An arginine at the end of a helix, its long side chain tipped with a positive charge, stood out in a site otherwise rich in alanines and acidic residues. It belonged to the target, a helix-turn-helix domain-containing protein from Actinomycetes, and the binder was a nanobody of 122 residues. All structures and binding effects described here were computed, and none was measured.

Target sequence: MPADDHRVITRLEALLDERGMTLAALADATGVTVVNLSVLKNNRAKAIRFSTLTAICDALACEPGDVLVLG

Starting nanobody: QVQLQESGGGSVQAGGSLTLSCAASGYTYSIRLAGWFRQAPGKENEGVAAITTRAGVTTYADSVKGRFTISRDNAKDTVYLRMNSLKPEDTAIYYCASARKGPFLVEDMDYWGQGTQVTVSS

A model of the two together, with the target as the first chain:
Amino acid sequence: MPADDHRVITRLEALLDERGMTLAALADATGVTVVNLSVLKNNRAKAIRFSTLTAICDALACEPGDVLVLG
Amino acid sequence: QVQLQESGGGSVQAGGSLTLSCAASGYTYSIRLAGWFRQAPGKENEGVAAITTRAGVTTYADSVKGRFTISRDNAKDTVYLRMNSLKPEDTAIYYCASARKGPFLVEDMDYWGQGTQVTVSS
């Protein structure tokens, strides 16, 4: 329930565009399903595991603060 | 501080092969991206190949796809560029570069090697 009051949004779509990487390629690189990454990219996620965030950052060569911002 | 040392450049006939190495030393913990740029006489720097240091995601310039392979030995903090089927157009100074984060563009690199010459003769 507290997650419904959050203002965290992702910049995942922008990062993918900047890196020239498709969502499918990110799924392959991270081991995260395309469905779960799509939920995150479209700002429908209520939470993210630190392990998922780490994998995304390793694949995109970025930091957690590049992925997550406050709206 | 990170220092980058290239090696493996030289002269080869067209169709030949060379492997470049780039050894990193210093505080490399935060480096997430490494790769190679090249500059031919009278031309601008162009990105050749890049690899993400932890995930191993690789990218290549269209002009080298299928001929060049980038790889990394994490234990040695060393990046390699295996160059096969070399063409005279590949003649350039090759520069190793690395960064805390992407994209793989000249203006976004944090550290640079001194460059190593590759010359491909017909």

Residues are numbered sequentially along each chain, without an antibody numbering scheme. That arginine was the target's Arg19, and the site also spanned Asp58 to Glu63, where another helix ran into a loop, and nearby Asp66. At the start, binder Arg32 and Lys101 formed salt bridges with target Glu63 and Asp66, respectively. The binder's CDR2 loop rested on target Asp58 and Ala59, while binder Gly102 hydrogen-bonded through its backbone to target Arg19 and Ala61.

Each design was made by editing the best nanobody so far, called the reference, and was compared with it.

## Design 1: Along CDR3

F104L, V106P and E107P together were predicted to be very harmful. None of the original residues had a stable contact with the target, and afterwards only binder Leu104 grazed target Arg19. The contacts did not explain the loss, though adjacent prolines may have constrained the loop unfavorably.

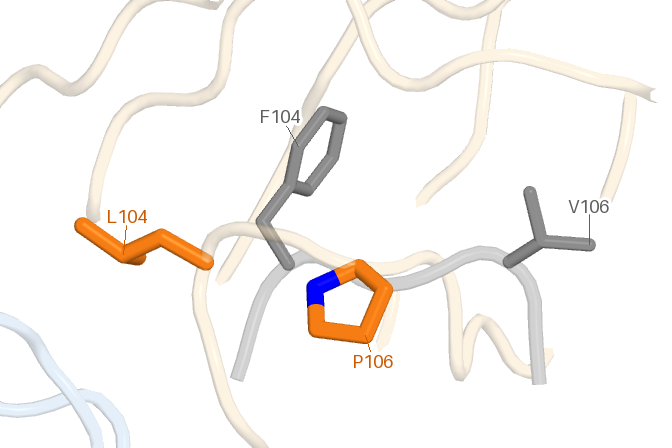
F104L and V106P, with no target residue near enough to draw; close-ups show old side chains in gray, new ones in orange and target residues in blue. Dashes in these pictures mark polar contacts in a single prediction; the text counts only contacts that most of the models share.

## Design 2: Rings in CDR2

The design with T52F, A55F and V57Q underperformed badly in silico. Binder Phe52 packed against target Arg19, Met21, Leu60 and Ala61, where threonine had only skimmed the surface. Binder Phe55 reached target Ala29, and binder Gln57 lay on target Met21 instead of Ala59.

Meanwhile, binder Leu33 and Lys101 lost their packing on target Ala61 and Asp66. The rings may have gained local contact at the expense of the overall fit.

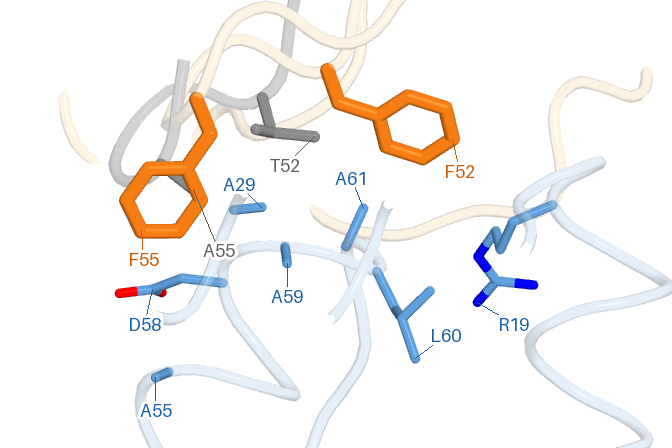
T52F and A55F with target residues including Arg19, Ala29, Asp58, Ala59, Leu60 and Ala61.

## Design 3: Positions 33, 100 and 101

Combining L33F, R100K and K101N was expected to hurt severely. Binder Leu33 had packed on target Ala61, and binder Lys101 had paired with target Asp66, a salt bridge that neutral asparagine cannot make. The variant could not be placed reliably on the target, so the cause stayed uncertain.

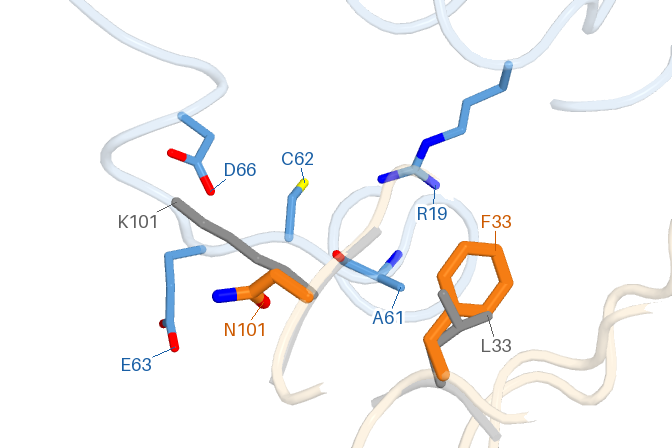
K101N and L33F near target Arg19, Ala61, Cys62, Glu63 and Asp66.

## Design 4: Lysine to arginine

Y29G, K101R and D108S were predicted to be harmless but no improvement, so they were not kept. Binder Arg101 preserved the positive charge and the salt bridge to target Asp66, while positions 29 and 108 made no lasting contact. Binder Arg32 gained bonds to target Cys57 and Asp58, perhaps offsetting the lost hydrogen bond between binder Gly102 and target Arg19.

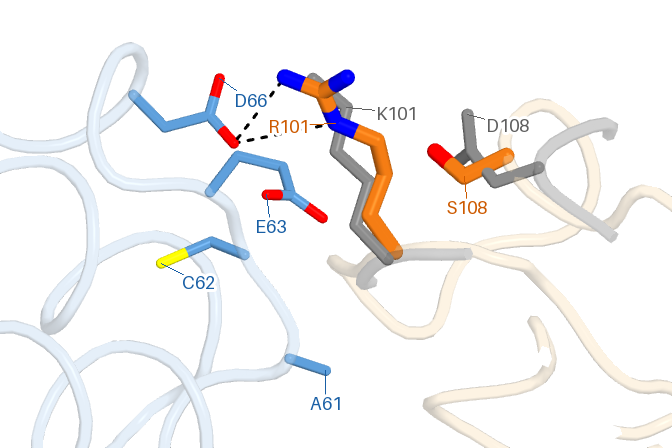
K101R and D108S with target Ala61, Cys62, Glu63 and Asp66.

## Design 5: Charges in CDR3

With R100T, E107D and D108S, the nanobody performed about as well as the reference in silico and did not replace it. Binder Arg100 had only brushed target Glu63, and none of the new residues engaged the target, although binder Gly102 again lost its bond to target Arg19. In this pose, the arginine at 100 appeared dispensable.

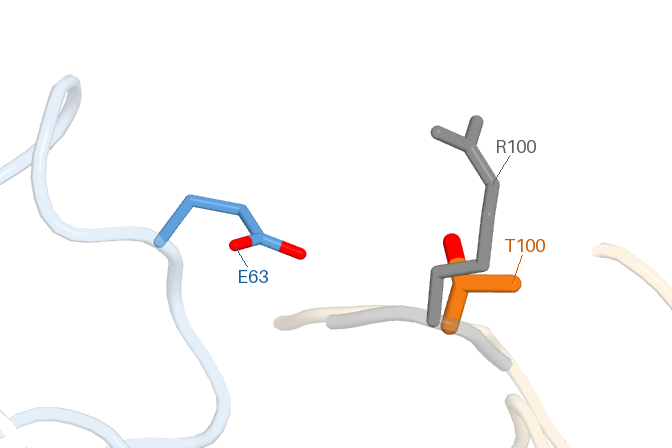
R100T beside target Glu63.

## Design 6: Positions 33, 100 and 103

L33F, R100S and P103Q were predicted to diminish binding sharply. Binder Pro103 had lightly touched target Glu18 and Arg19, and no dependable pose emerged to show the new contacts. Design 3 had also contained L33F, suggesting that a ring fitted poorly where leucine met target Ala61, but that edit was never tested alone.

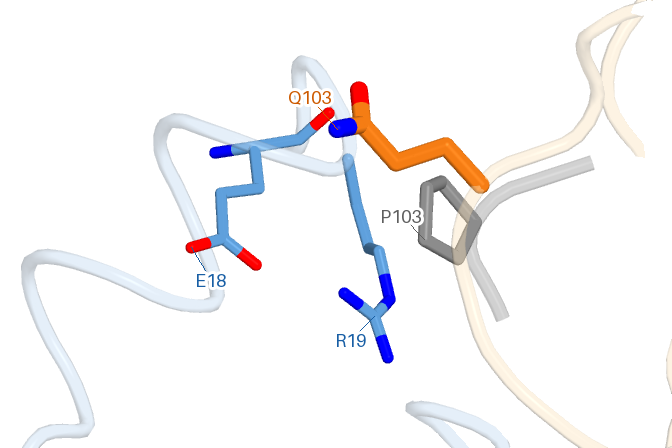
P103Q next to target Glu18 and Arg19.

## Design 7: Three basic residues

A large drop in predicted binding followed R32Y, R100K and K101S. The edits removed the charges through which binder Arg32 and Lys101 had paired with target Glu63 and Asp66. Losing both at an acidic patch was a plausible cause, though the modelled complex was too uncertain to confirm it.

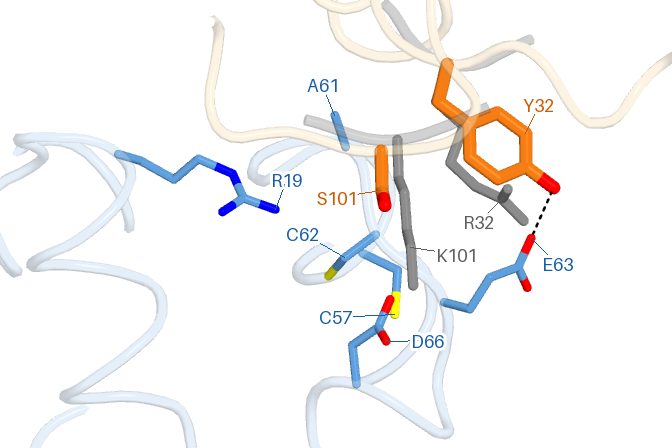
R32Y and K101S with target Arg19, Cys57, Ala61, Cys62, Glu63 and Asp66.

## Design 8: An edit in each CDR

R32A, T52I and G102W were predicted to boost binding, and all three entered the new reference. Binder Trp102 kept the backbone hydrogen bond to target Ala61 and packed on target Arg19, to which glycine had offered a hydrogen bond. A broad indole ring suits the long, flat-tipped arginine side chain. Binder Ile52 also packed on target Arg19 and Ala61.

The pose shifted. Binder Ala32 still touched target Ala61 but gave up arginine's polar bonds. Binder Arg100 seemed to inherit that role, forming salt bridges with target Asp58 and Glu63 and a hydrogen bond to the Cys62 backbone. No single edit could be credited.

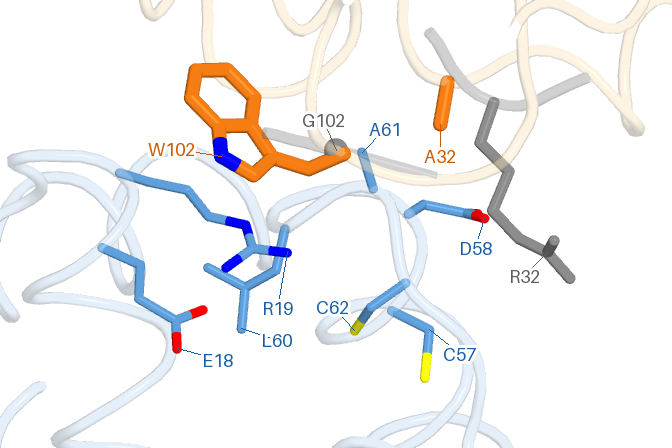
G102W and R32A with target residues including Glu18, Arg19, Asp58, Ala61 and Cys62.

## Design 9: Positions 52, 57 and 101

Adding I52T, V57W and K101N was expected to hurt considerably. Binder Thr52 hydrogen-bonded to the backbone of target Ala59, and binder Trp57 covered target Arg19 as well as the Met21 that valine had touched. However, binder Asn101 made only glancing contacts and lacked lysine's salt bridge to target Asp66, while binder Arg100 lost its bonds to target Asp58 and Cys62. A looser hold on the acidic patch may have outweighed the CDR2 gains.

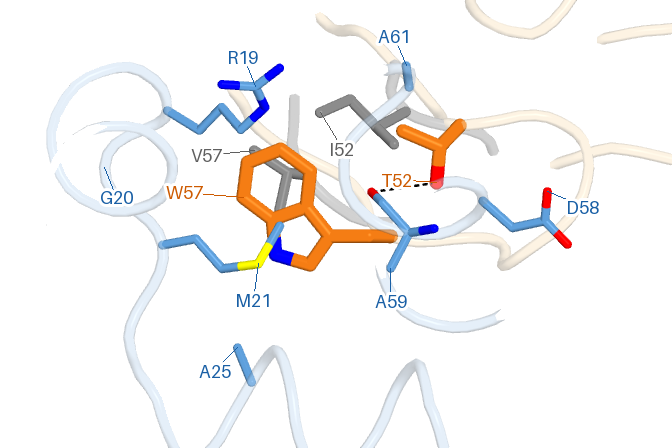
I52T and V57W with target residues including Arg19, Met21, Ala59 and Ala61.

## Design 10: Positions 52, 100 and 102

The nanobody carrying I52V, R100G and W102Y underperformed the reference by a wide margin in silico. It had no trustworthy pose, so only the old contacts offered clues. Glycine erased the salt bridges of binder Arg100, and the other edits shrank side chains that had packed on target Arg19.

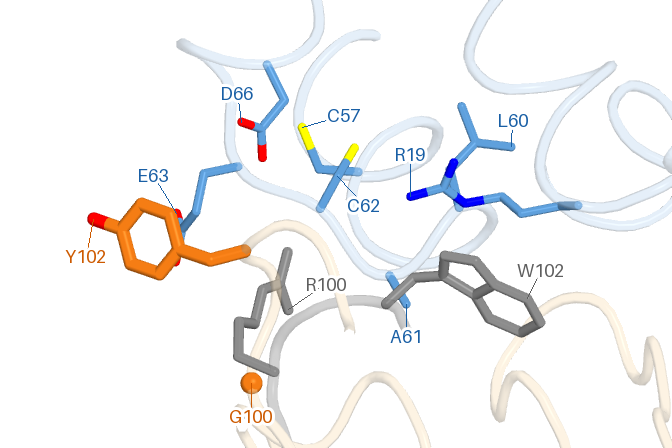
W102Y and R100G, laid onto the earlier design's pose, with target residues including Arg19, Cys62 and Glu63.

## Design 11: Positions 54, 57 and 101

R54Q, V57G and K101R were predicted to be strongly harmful. Binder Gln54 still packed on target Asp58 but lacked arginine's hydrogen bond to the target's Ala29 backbone, and binder Gly57 hardly reached target Met21. Binder Arg101 kept its charge yet, unlike in design 4, made no salt bridge with target Asp66. The interface had thinned in several places, which probably accounted for the loss.

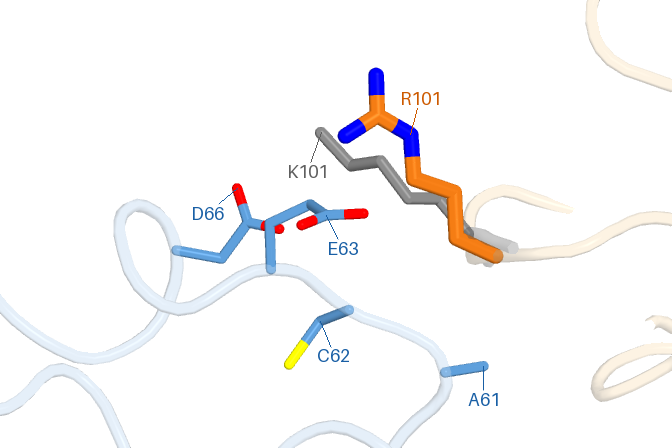
K101R near target Ala61, Cys62, Glu63 and Asp66.

## Design 12: Positions 32, 55 and 100

Together, A32M, A55G and R100Y were expected to diminish binding greatly. Binder Ala55 had packed on target Met21 and Ala59, and glycine left no side chain to do so. Tyrosine could not reproduce the salt bridges of binder Arg100, and methionine added bulk beside target Ala61. Without a credible pose, these possible causes could not be separated.

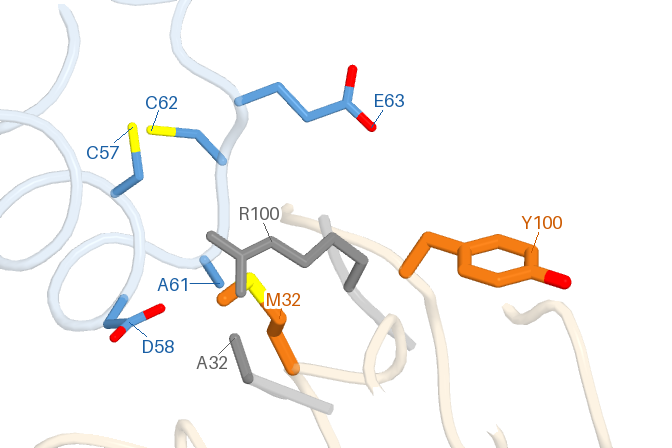
A32M and R100Y with target Cys57, Asp58, Ala61, Cys62 and Glu63.

## Design 13: Positions 32, 52 and 57

The combination of A32G, I52T and V57W outperformed the reference in silico and took its place. The hydroxyl-bearing binder Thr52 hydrogen-bonded to the backbone of target Ala59, which an isoleucine side chain cannot do, and packed on Ala59 and Ala61. Binder Trp57 spread across target Arg19 and Met21, while binder Gly32 scarcely touched target Ala61. Binder Arg100 kept only its salt bridge to target Glu63.

Design 9 had shared both CDR2 edits. The opposite outcomes therefore traced to having glycine at binder position 32, keeping Lys101 and its bridge to target Asp66, or both.

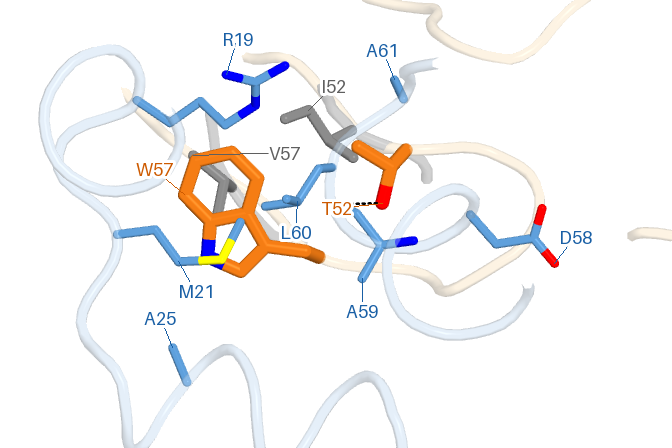
I52T and V57W with target residues including Arg19, Met21, Asp58, Ala59 and Ala61.

## Design 14: Positions 52, 54 and 100

Predicted binding fell steeply with T52V, R54Y and R100H. Valine matches threonine in shape but lacks the hydroxyl for bonding to target Ala59. Histidine, shorter and mostly neutral, was a doubtful substitute for binder Arg100 opposite target Glu63, and binder position 54 lost its charge beside target Asp58. The pose was too uncertain to show which mattered.

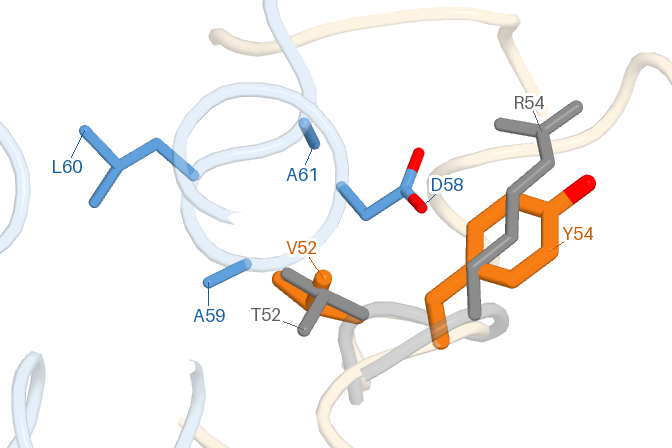
T52V and R54Y near target Asp58, Ala59, Leu60 and Ala61.

## Design 15: Positions 32, 33 and 52

G32N, L33M and T52H were expected to hurt substantially. Binder Gly32 and Leu33 had only skirted target Ala61, whereas binder Thr52 had fitted against target Ala59 and Ala61. Larger residues at 32 and 52 may have crowded this region, but no reliable complex was obtained.

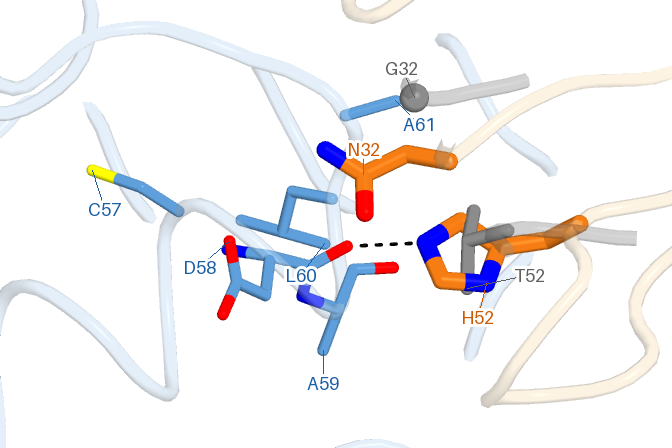
T52H and G32N with the target stretch from Cys57 to Ala61.

## Design 16: Positions 52, 54 and 102

The edits T52V, R54M and W102D were predicted to be highly harmful, and left the pose unresolved. Aspartate might seem a natural partner for target Arg19, but it removed the broad packing surface of binder Trp102 and brought negative charge near target Glu18. The binder also lost the Thr52 hydroxyl and the Arg54 charge, so the aspartate could not be singled out.

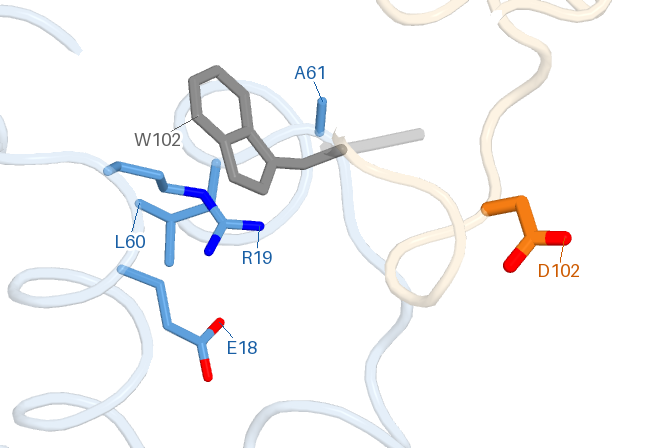
W102D, laid onto the earlier design's pose, with target Glu18, Arg19, Leu60 and Ala61.

## Design 17: Positions 101, 106 and 108

K101N, V106P and D108S were predicted to be helpful, and this design became the reference. Binder Asn101 gave up lysine's salt bridge to target Asp66 but packed on target Ala61 and Cys62, hydrogen-bonding to the Cys62 backbone and to Glu63. A short amide suits such close polar contacts. Binder Pro106 and Ser108 stayed clear of the target, though they may have shaped the loop.

Design 9 had held Asn101, Thr52 and Trp57 too, so the asparagine's fit apparently depended on binder Gly32, the edits at 106 and 108, or both.

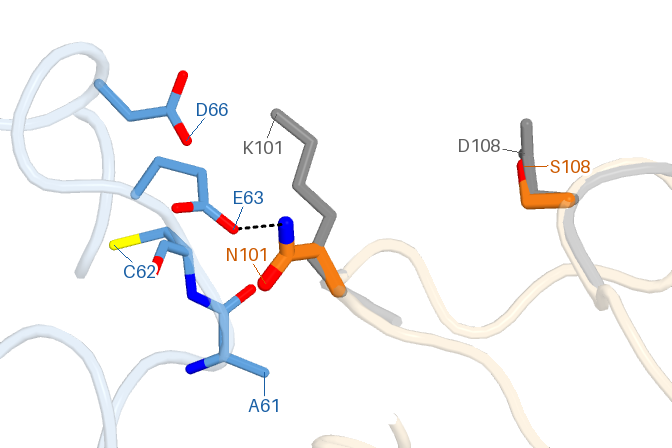
K101N and D108S with target Ala61, Cys62, Glu63 and Asp66.

## Design 18: Positions 52, 100 and 101

With T52S, R100P and N101L, the nanobody underperformed heavily in silico and had no convincing pose. Proline could not replace the salt bridge from binder Arg100 to target Glu63, nor could leucine supply the side-chain hydrogen bonds of binder Asn101. Serine kept a hydroxyl but lost threonine's methyl group near target Ala59. Any of these could have contributed.

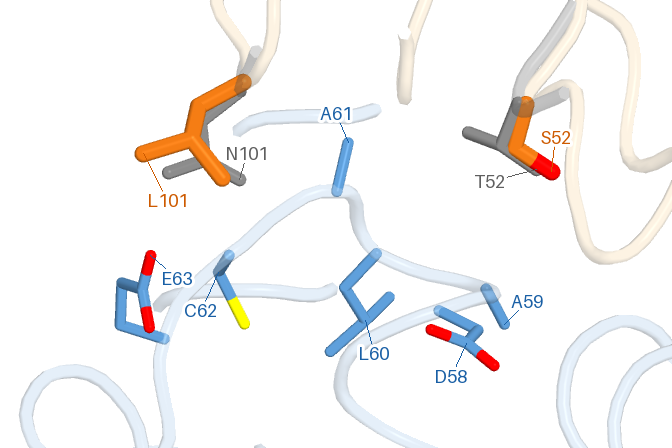
N101L and T52S with the target stretch from Asp58 to Glu63.

## What the target wants

Design 17 was the best overall, far outperforming the start in silico, with a confidently modelled interface. It carried R32G, V57W, K101N, G102W, V106P and D108S, with position 52 back at threonine.

Final nanobody: QVQLQESGGGSVQAGGSLTLSCAASGYTYSIGLAGWFRQAPGKENEGVAAITTRAGWTTYADSVKGRFTISRDNAKDTVYLRMNSLKPEDTAIYYCASARNWPFLPESMDYWGQGTQVTVSS

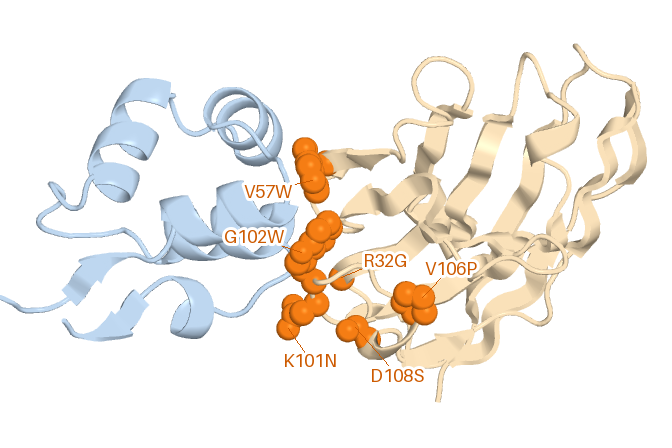
The whole final complex, with the target in pale blue, the binder in pale orange and side chains that differ from the start as orange spheres.

The predictions favored broad aromatic side chains around target Arg19: binder Trp57, which also covered target Met21, and binder Trp102, whose backbone bonded to target Ala61. At the helix end, they favored binder Thr52 for its hydrogen bond to the target's Ala59 backbone, with Arg54 packing on target Asp58 and the binder's small Ala55 on both Asp58 and Ala59. At the adjoining target loop, they favored a positive charge, binder Arg100, opposite Glu63, and a compact amide, binder Asn101, bonding to Cys62 and Glu63. That amide succeeded only alongside binder Gly32, Pro106 and Ser108.

The predictions disfavored designs with rings at binder positions 33, 52 or 55, with larger residues at 32 once it had become small, or without Arg54, Trp102 or the engaged Arg100. Because edits always came in groups, these preferences applied most firmly to the combinations tested.